Biochemist: What are the two sequences?

Structural biologist: The target is a DUF1643 domain-containing protein from Acetobacteraceae: MDDLFPERLRPQDRHDPGGKVRLKVSGDVVSQAEFSPCGRYRYTLERRWDGKPFGSPGVCAWLMMNPSTADEQVDDPTVRRARDFSRRWGYGAMVVLNAFALRATKPTMLLEAEDPVGPGNDAAITHWAKQAEKVIAAWGLPPKPLRWRSLDVAALLAQAGVQPMALKITQSGQPSHPLYIAGDTMPVPWVAPAG

The starting binder is a nanobody, numbered sequentially along its chain: QVKLEESGGGLVQAGGSLRLSCAASERTVDDYPMAWFRQAPGAEREFVAVIDQEGDETYYADSVKGRFTISRDNAKVTVYLQMNNLKREDTAVYFCAVNDWPYFDTRESEVDYWGQGTQVTVSS

Modelled complex:
């Protein structure tokens, strides 16, 4: 069930001070997510295979459209694809960041939400963009009413002094989602479309 | 809400070709990828192909790569499946699908809207 506001994630029911939650995964990969106190937003999903503590350097950052509870699984195709690119490029860890931090399984949830971005999301993006060895924009082709956020994210990265990369740039200038991109692809600089 | 209407199915000899079409009732479908699935008798519905919102990025099931081509015409809000070199194993009801999300997962996706399906029968 992909309910954005499960009763189990209400702030008063969480034990994790600061919103960080170790996720149950398998293999040699460890994982930690950072949620808002209310549980409605996920700001980060860190995955490590280098044996270093969470927050350590050597991270490839991936900016996706939004979190879903499915991508918290180790076998989620999108996160697995990003991990495979990151490993191929020699990084020991990755972090998933999001243009919108609201946990959603449908775009209408983002369109109808009062705050789909999340109050801590810009800070999380800025922090990790400055820490990461490489920042990949990868939110694909969001519905047109949600594309305003790409300009805001580009501005955040520019103020942080970070040049985002993309695996591929779509015909409309958006950074491609990783799922359909060949594994030997080398990223190129991404510049937000004029707007 | 969104209505999807497939056409172009029928009976064809092995080695032959068919072109399926699927017209959508709502222009908002242009904002989402569109896909084809199929269901053989007694089997579960399986993924065939997907195309992104701009008609640029495509992905195919291994069983149809090189033989099938998905395309779209956003002016007509229509997706197509060109099926060449058809085999008996391609016999199925073919369903057009659209999801309220910017990409499909090939393992298993919760499709939001299905067409009614069109029968493709490949004879020896």
């Amino acid at each position: 069930m992909d309910d954005l506001f499960p009763e189990r994630l209400r702030p008063q029911d969480r034990h994790d001070p600061g919103g960080k939650v170790r996720l149950k995964v398998s293999g040699d990969v460890v994982s930690q997510a950072e949620f808002s106190p209310c549980g409605r937003y996920r700001y980060t999903l860190e995955r490590r295979w280098d044996g270093k503590p969470f927050g350590s350097p050597g991270v490839c950052a991936w900016l996706m459209m939004n979190p879903s509870t499915a991508d918290e699984q180790v076998d989620d195709p999108t996160v697995r694809r990003a991990r495979d690119f990151s490993r191929r490029w020699g990084y020991g860890a990755m972090v998933v960041l999001n243009a919108f931090a609201l946990r959603a399984t449908k775009p209408t949830m983002l369109l109808e939400a009062e705050d789909p971005v999340g109050p801590g999301n810009d800070a999380a993006i800025t922090h990790w963009a400055k820490q990461a060895e490489k920042v990949i924009a990868a939110w694909g082709l969001p519905p047109k009413p949600l594309r305003w956020r790409s300009l805001d994210v580009a501005a955040l990265l520019a103020q942080a002094g970070v040049q985002p990369m993309a695996l591929k740039i779509t015909q409309s200038g958006q950074p491609s989602h990783p799922l359909y991109i060949a594994g030997d692809t080398m990223p190129v600089p991404w510049v937000a479309p004029a707007g | 809400q969104v209505k999807l209407e497939e056409s172009g199915g029928g009976l064809v000899q092995a080695g032959g070709s068919l072109r399926l079409s699927c017209a959508a009732s709502e222009r908002t479908v242009d904002d989402y990828p569109m896909a084809w699935f199929r269901q053989a008798p007694g089997a579960e519905r399986e993924f065939v192909a997907v195309i992104d919102q701009e008609g640029d990025e495509t992905y195919y099931a291994d069983s149809v790569k090189g033989r099938f081509t998905i395309s779209r015409d956003n002016a007509k809000v229509t997706v197509y499946l060109q099926m060449n070199n058809l085999k008996r194993e391609d016999t199925a009801v073919y369903f057009c699908a659209v999801n309220d999300w910017p990409y499909f997962d090939t393992r298993e996706s919760e499709v939001d809207y299905w067409g009614q399906g069109t029968q493709v029968t490949v004879s020896s």

Biochemist: And the site?

Structural biologist: It is a patch of loops and helices. The binder's CDR2 lies against target Leu141, Lys168, Gln171, Ser172 and Tyr180, while CDR3 reaches target Met65, Asn66, Pro77, His177 and the stretch from Ala104 to Pro107. All structures and outcomes here are computed, not measured, with each binding change reflecting how a structure prediction model rates the interface. Each mutant is compared with the parent sequence, the best design so far.

Biochemist: What happens with threonine in place of Glu54 and phenylalanine in place of both Asp100 and Asp105?

Structural biologist: That mutant scores below the parent sequence and has no reliable pose. Glu54 in CDR2 hydrogen-bonds to target Ser172 and the backbone of Gln171 and Ser172. Threonine may be too short for that, though the two CDR3 changes could also be responsible.

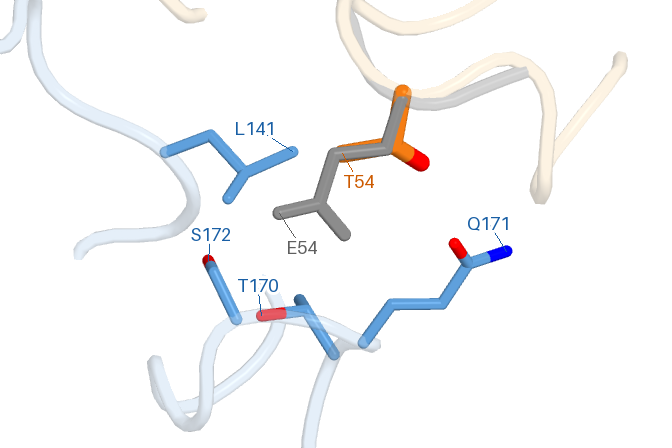
Threonine in place of Glu54, overlaid on the parent pose near target Leu141, Gln171 and Ser172, with old side chains gray, new ones orange and target residues blue. These views use one predicted model apiece and draw its polar contacts as dashes; only those that persist from model to model count as bonds in the text.

Biochemist: Phenylalanine in place of Asp52, with proline in place of Phe104?

Structural biologist: It ranks higher and becomes the parent sequence. Position 52 moves from target Leu141 to Tyr180. In CDR3, Pro104 packs against that same tyrosine, replacing a backbone hydrogen bond to it. Binder Asp31 also gains a salt bridge to target Arg147, so the credit is hard to assign.

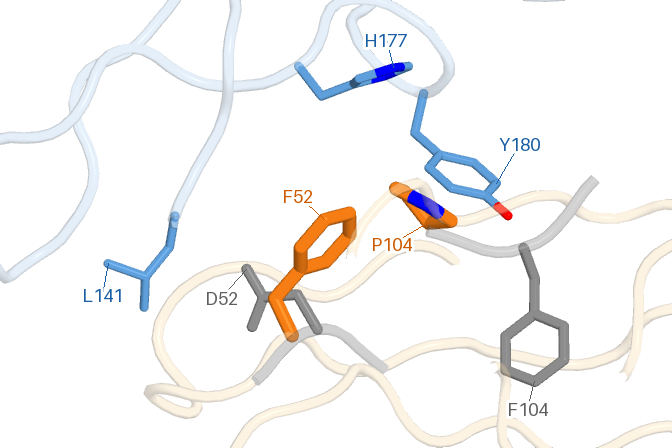
Proline in place of Phe104 and phenylalanine in place of Asp52, with target Leu141, His177 and Tyr180.

Biochemist: Phenylalanine in place of Asp105 and isoleucine in place of Arg107?

Structural biologist: This pair ranks lower. Both old CDR3 residues only graze the target, around Pro77. Phe105 makes little contact, Ile107 meets target Arg14, and the binder shifts, losing packing on target Pro107, Leu110 and Tyr180.

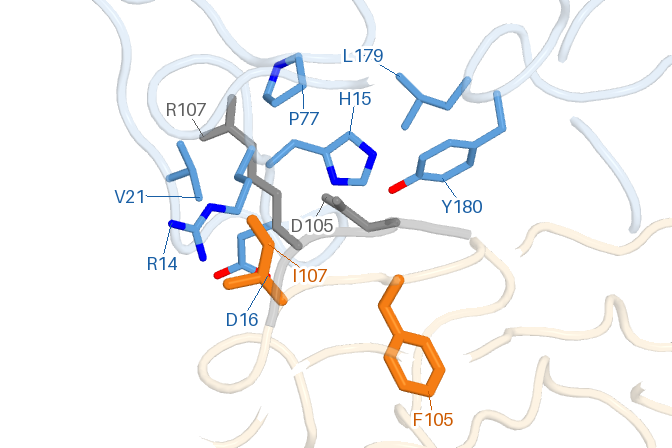
Isoleucine in place of Arg107 and phenylalanine in place of Asp105, with target Arg14, Pro77 and Tyr180.

Biochemist: Aspartate in place of Phe52, glycine in place of Glu57 and arginine in place of Thr58?

Structural biologist: That scores far above the parent sequence, and all three CDR2 changes carry forward. The restored Asp52 contacts both target Leu141 and Tyr180. Position 57 gives up a hydrogen bond to target Ser176, and Gly57 and Arg58 only brush Tyr180. The binder repositions, pairing its Asp56 with target Lys168 and setting its Tyr59 on target Leu179. Glycine's flexibility may allow this, but no change is isolated.

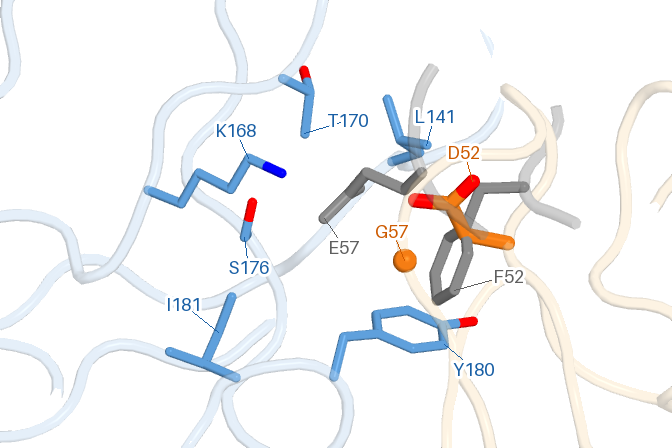
Aspartate in place of Phe52 and glycine in place of Glu57, with target Leu141, Lys168, Ser176 and Tyr180.

Biochemist: Leucine in place of Pro33, phenylalanine in place of Ile51 and tryptophan in place of Arg107?

Structural biologist: The mutant falls far below the parent, with no dependable pose. Pro33 in CDR1 and Ile51 in CDR2 hardly reach target Tyr180, but Arg107 in this parent forms a salt bridge with target Asp76, which tryptophan cannot do.

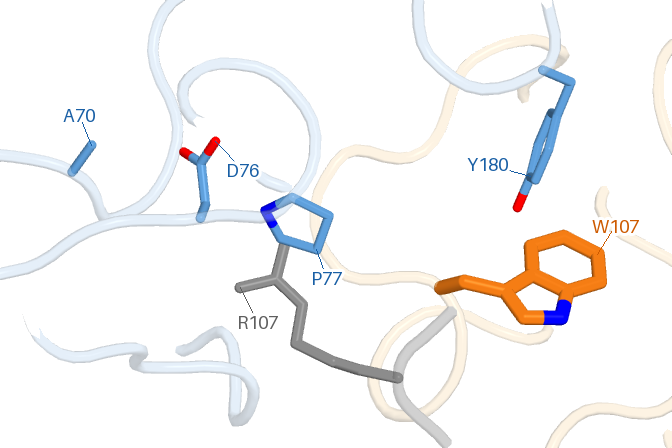
Tryptophan in place of Arg107, with target Asp76 and Pro77.

Biochemist: Glutamate in place of Asp56, threonine in place of Arg58 and phenylalanine in place of Pro102?

Structural biologist: It ranks far lower, and its placement is uncertain. Glutamate keeps the charge that pairs with target Lys168, and Arg58 has little contact to lose. Pro102 in CDR3 sits against target Met65 and Pro143, where phenylalanine might be too bulky.

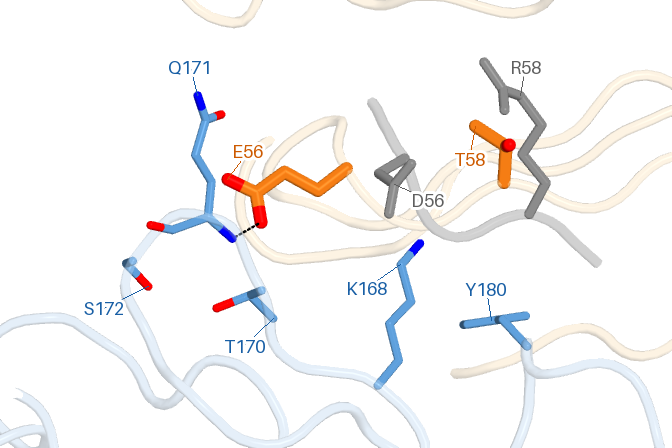
Glutamate in place of Asp56 and threonine in place of Arg58, with target Lys168, Gln171 and Tyr180.

Biochemist: Arginine in place of Tyr59 and histidine in place of Asp100?

Structural biologist: Together they score below the parent. Arg59 still packs on target Leu179, and position 100 still just skims target Pro107. An aromatic ring may suit leucine better than a charged side chain does, but the contacts leave the drop unexplained.

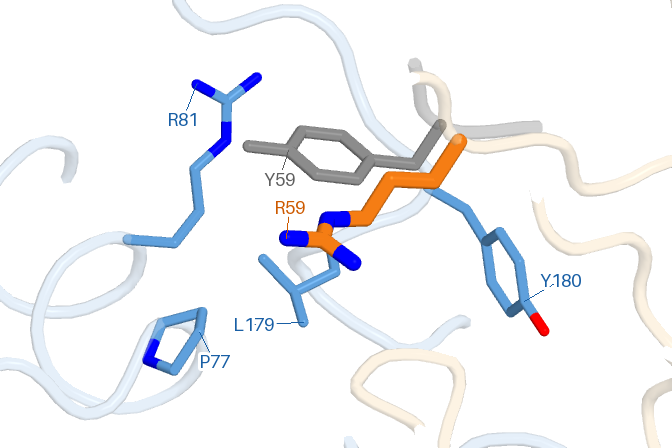
Arginine in place of Tyr59, with target Arg81, Leu179 and Tyr180.

Biochemist: Glutamate in place of Gly57, threonine in place of Arg58 and phenylalanine in place of Glu110?

Structural biologist: This one ranks far lower. Glu57 bonds to target Lys168 and Ser176, Thr58 loses touch, and Phe110 in CDR3 merely grazes target Gly19. The pose moves, costing packing on target Ala104, Leu179 and Tyr180. A new salt bridge need not improve the whole interface.

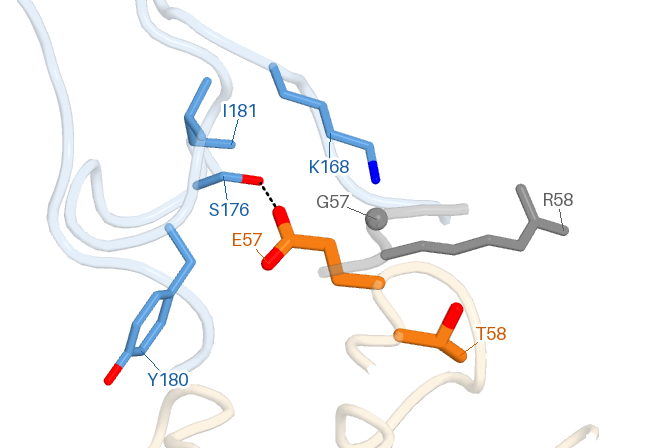
Glutamate in place of Gly57 and threonine in place of Arg58, with target Lys168, Ser176 and Tyr180.

Biochemist: Valine in place of Ile51 and tryptophan in place of Pro104?

Structural biologist: The result scores far below the parent. Val51 loses only a faint contact. Pro104 nestles against target His177, Leu179 and Tyr180, whereas tryptophan offers a backbone hydrogen bond to Tyr180. Binder Tyr103 also loses its hydrogen bond to target Asn66. A compact ring probably fits better here.

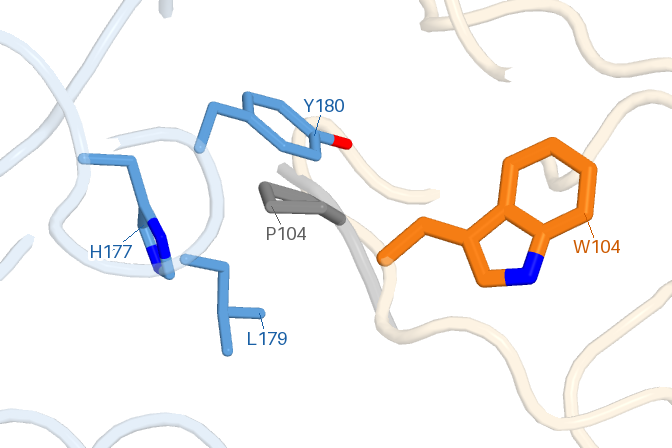
Tryptophan in place of Pro104, with target His177, Leu179 and Tyr180.

Biochemist: Isoleucine in place of Thr106 and glutamate in place of Arg107?

Structural biologist: They rank far lower. Ile106 loses a light touch on target Pro77 and Leu179. Glu107 has no salt bridge to target Asp76 and lies against target Lys20 and Val21 instead, perhaps repelled by the aspartate.

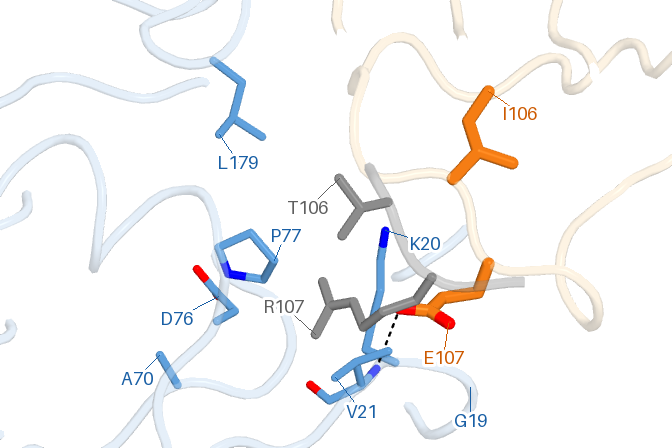
Glutamate in place of Arg107 and isoleucine in place of Thr106, with target Lys20, Val21, Asp76 and Pro77.

Biochemist: Glutamine in place of Pro33 and threonine in place of Pro104?

Structural biologist: That lands far below the parent. Position 33 stays marginal, while Thr104 only brushes target Pro77 and Leu179. The binder shifts, and its Trp101 comes off target Ala104 and Lys106. Since tryptophan also fares poorly at 104, proline's rigid backbone may matter as well as its size.

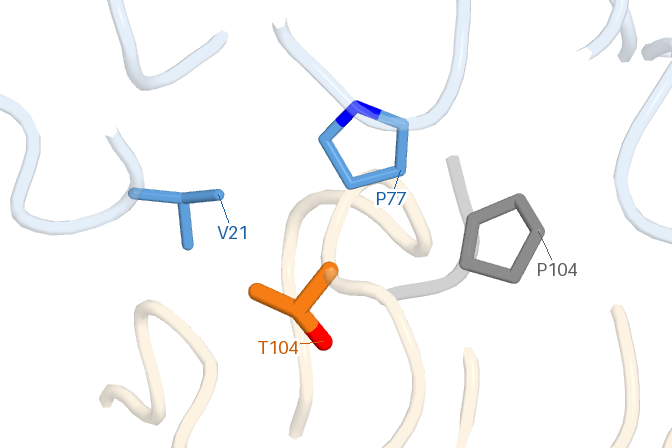
Threonine in place of Pro104, with the old binder overlaid on the new pose, near target Val21 and Pro77.

Biochemist: Isoleucine in place of Asp52 and asparagine in place of Arg107?

Structural biologist: It ranks far lower, without a trustworthy pose. The changes remove the aspartate lying against target Leu141 and Tyr180 and the charge that pairs with target Asp76. Either could matter.

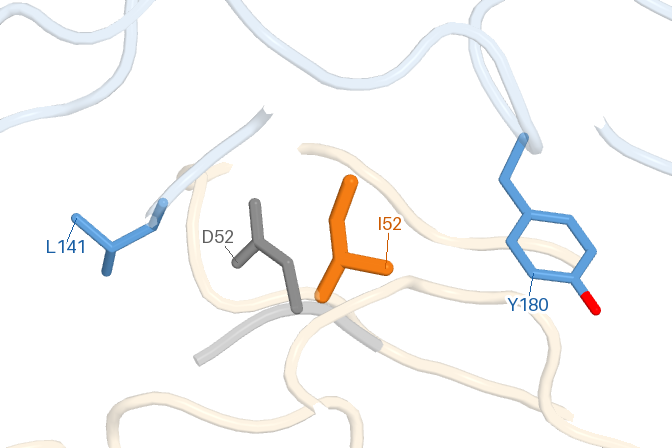
Isoleucine in place of Asp52, with target Leu141 and Tyr180.

Biochemist: Leucine in place of Asp52 and asparagine in place of Asp56?

Structural biologist: This scores far below the parent, with no settled pose. Neutral asparagine cannot form the salt bridge to target Lys168. Leucine looks a natural partner for target Leu141, but position 52 remains ambiguous, since phenylalanine there appears in an improved mutant.

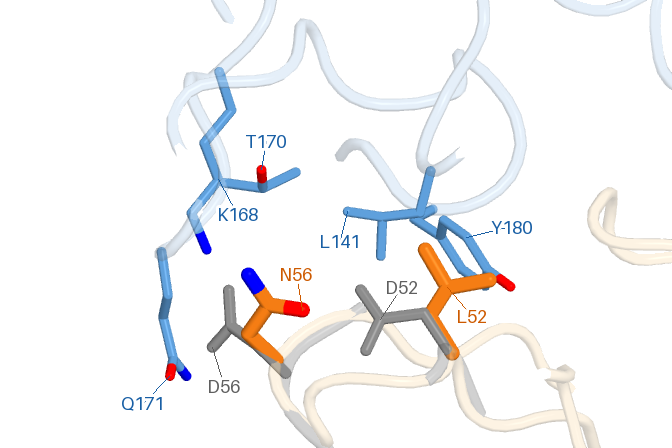
Asparagine in place of Asp56 and leucine in place of Asp52, overlaid on the parent pose near target Leu141, Lys168 and Tyr180.

Biochemist: Glutamate in place of Asp56 and isoleucine in place of Arg107?

Structural biologist: The mutant ranks far lower. Glu56 keeps the salt bridge to target Lys168, but Ile107 holds no steady contact. The binder shifts, and CDR3 loses contacts with target Asn66 and Pro143. That suggests the missing arginine matters, without clearing the longer glutamate.

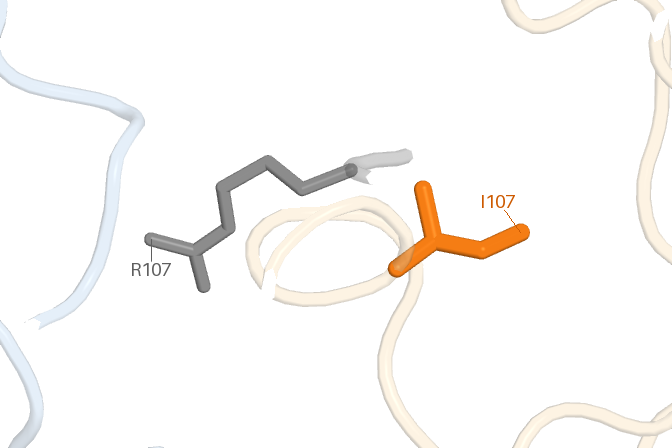
Isoleucine in place of Arg107, with the old binder overlaid on the new pose and no target residue near enough to draw.

Biochemist: Tryptophan in place of Asp56 and isoleucine in place of Tyr103?

Structural biologist: These score below the parent. Trp56 trades the salt bridge with target Lys168 for packing on Gln171. Ile103 stays on target Met65 and meets His177, but cannot make tyrosine's hydrogen bond to Asn66. The new packing apparently fails to repay the lost polar bonds.

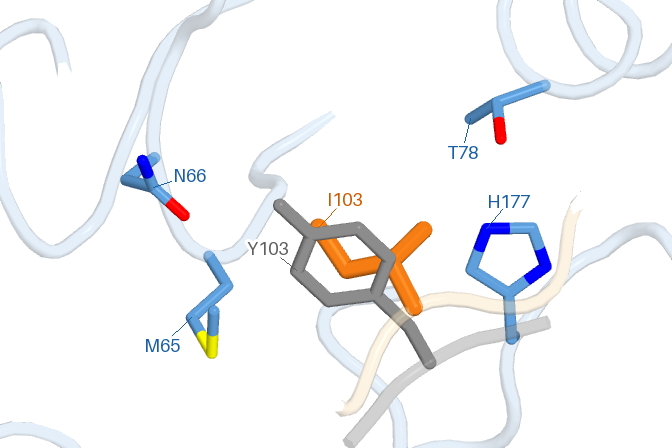
Isoleucine in place of Tyr103, with target Met65, Asn66 and His177.

Biochemist: Lysine in place of Asp100 and alanine in place of Asp112?

Structural biologist: This ranks higher and becomes the parent sequence. Lys100 only skims target Thr105 and Pro107, and position 112 has no steady contact before or after. Direct contacts do not explain the gain, though a less negative CDR3 might contribute.

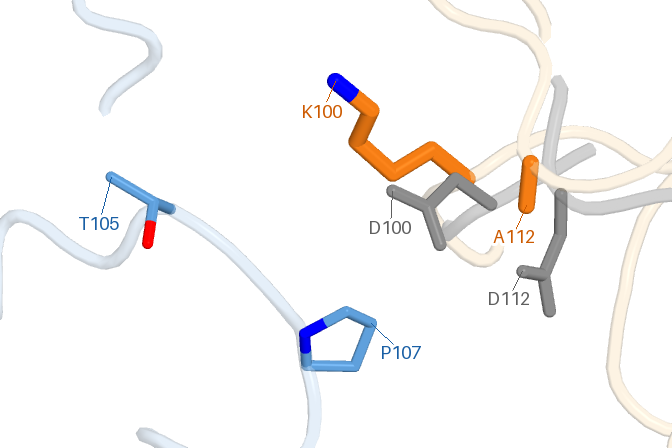
Lysine in place of Asp100 and alanine in place of Asp112, with target Thr105 and Pro107.

Biochemist: Leucine in place of Glu54, tyrosine in place of Pro102 and tryptophan in place of Tyr103?

Structural biologist: It scores far below the parent and cannot be placed confidently. Leucine's side chain cannot hydrogen-bond to target Gln171 or Ser172, and the larger rings may crowd target Met65, Asn66 and Pro143.

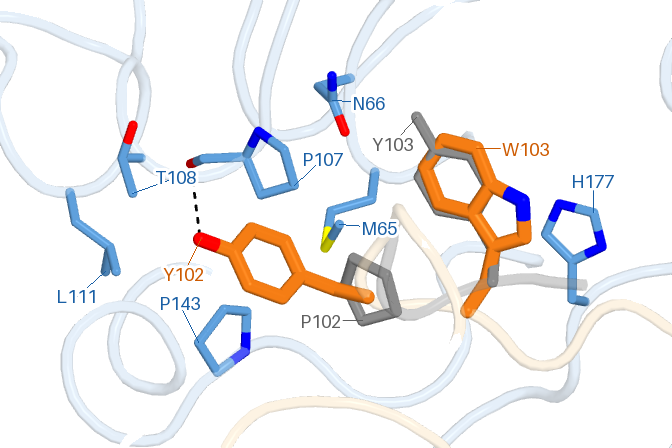
Tyrosine in place of Pro102 and tryptophan in place of Tyr103, with target Met65, Asn66, Pro143 and His177.

Biochemist: Which design is best overall?

Structural biologist: The one carrying Gly57, Arg58, Lys100, Pro104 and Ala112, which ranks far higher than the start and has a confident predicted interface: QVKLEESGGGLVQAGGSLRLSCAASERTVDDYPMAWFRQAPGAEREFVAVIDQEGDGRYYADSVKGRFTISRDNAKVTVYLQMNNLKREDTAVYFCAVNKWPYPDTRESEVAYWGQGTQVTVSS

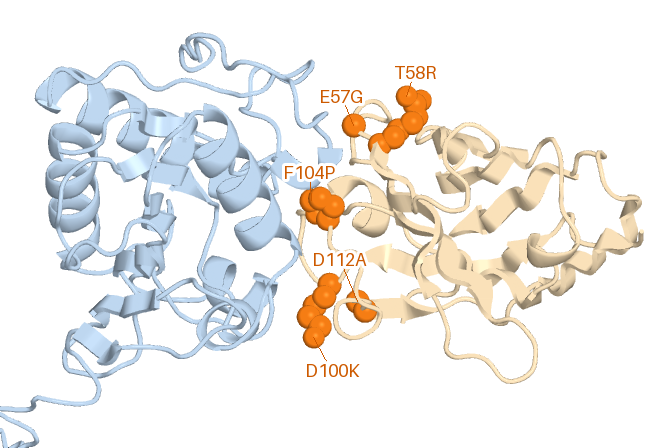
The final complex, with the target pale blue, the binder pale orange and side chains that differ from the start as orange spheres.

Biochemist: So what does this target want from a binder?

Structural biologist: In CDR2, the predictions favor Glu54 hydrogen-bonding to target Gln171 and Ser172, Asp56 pairing with target Lys168, Asp52 and Gln53 against target Leu141, and aromatic Tyr59 on target Leu179. Gly57 and Arg58 are favored as a pair, despite little direct contact.

In CDR3, binder Trp101 spreads across target Met65, Asn66 and Ala104 to Pro107, though no mutant tests it. Tyr103 supplies a ring and a hydrogen bond to target Asn66. Compact prolines suit position 102, against target Met65 and Pro143, and position 104, against target His177, Leu179 and Tyr180. Arginine is favored at 107, although in the best design it packs on target Pro77 rather than pairing with Asp76.

Because the changes come in groups, each preference is an inference. Still, the predictions argue against bulky replacements for those prolines, against trading the polar bonds at 54, 56 and 103 for hydrophobic packing, and against a neutral or acidic residue at 107.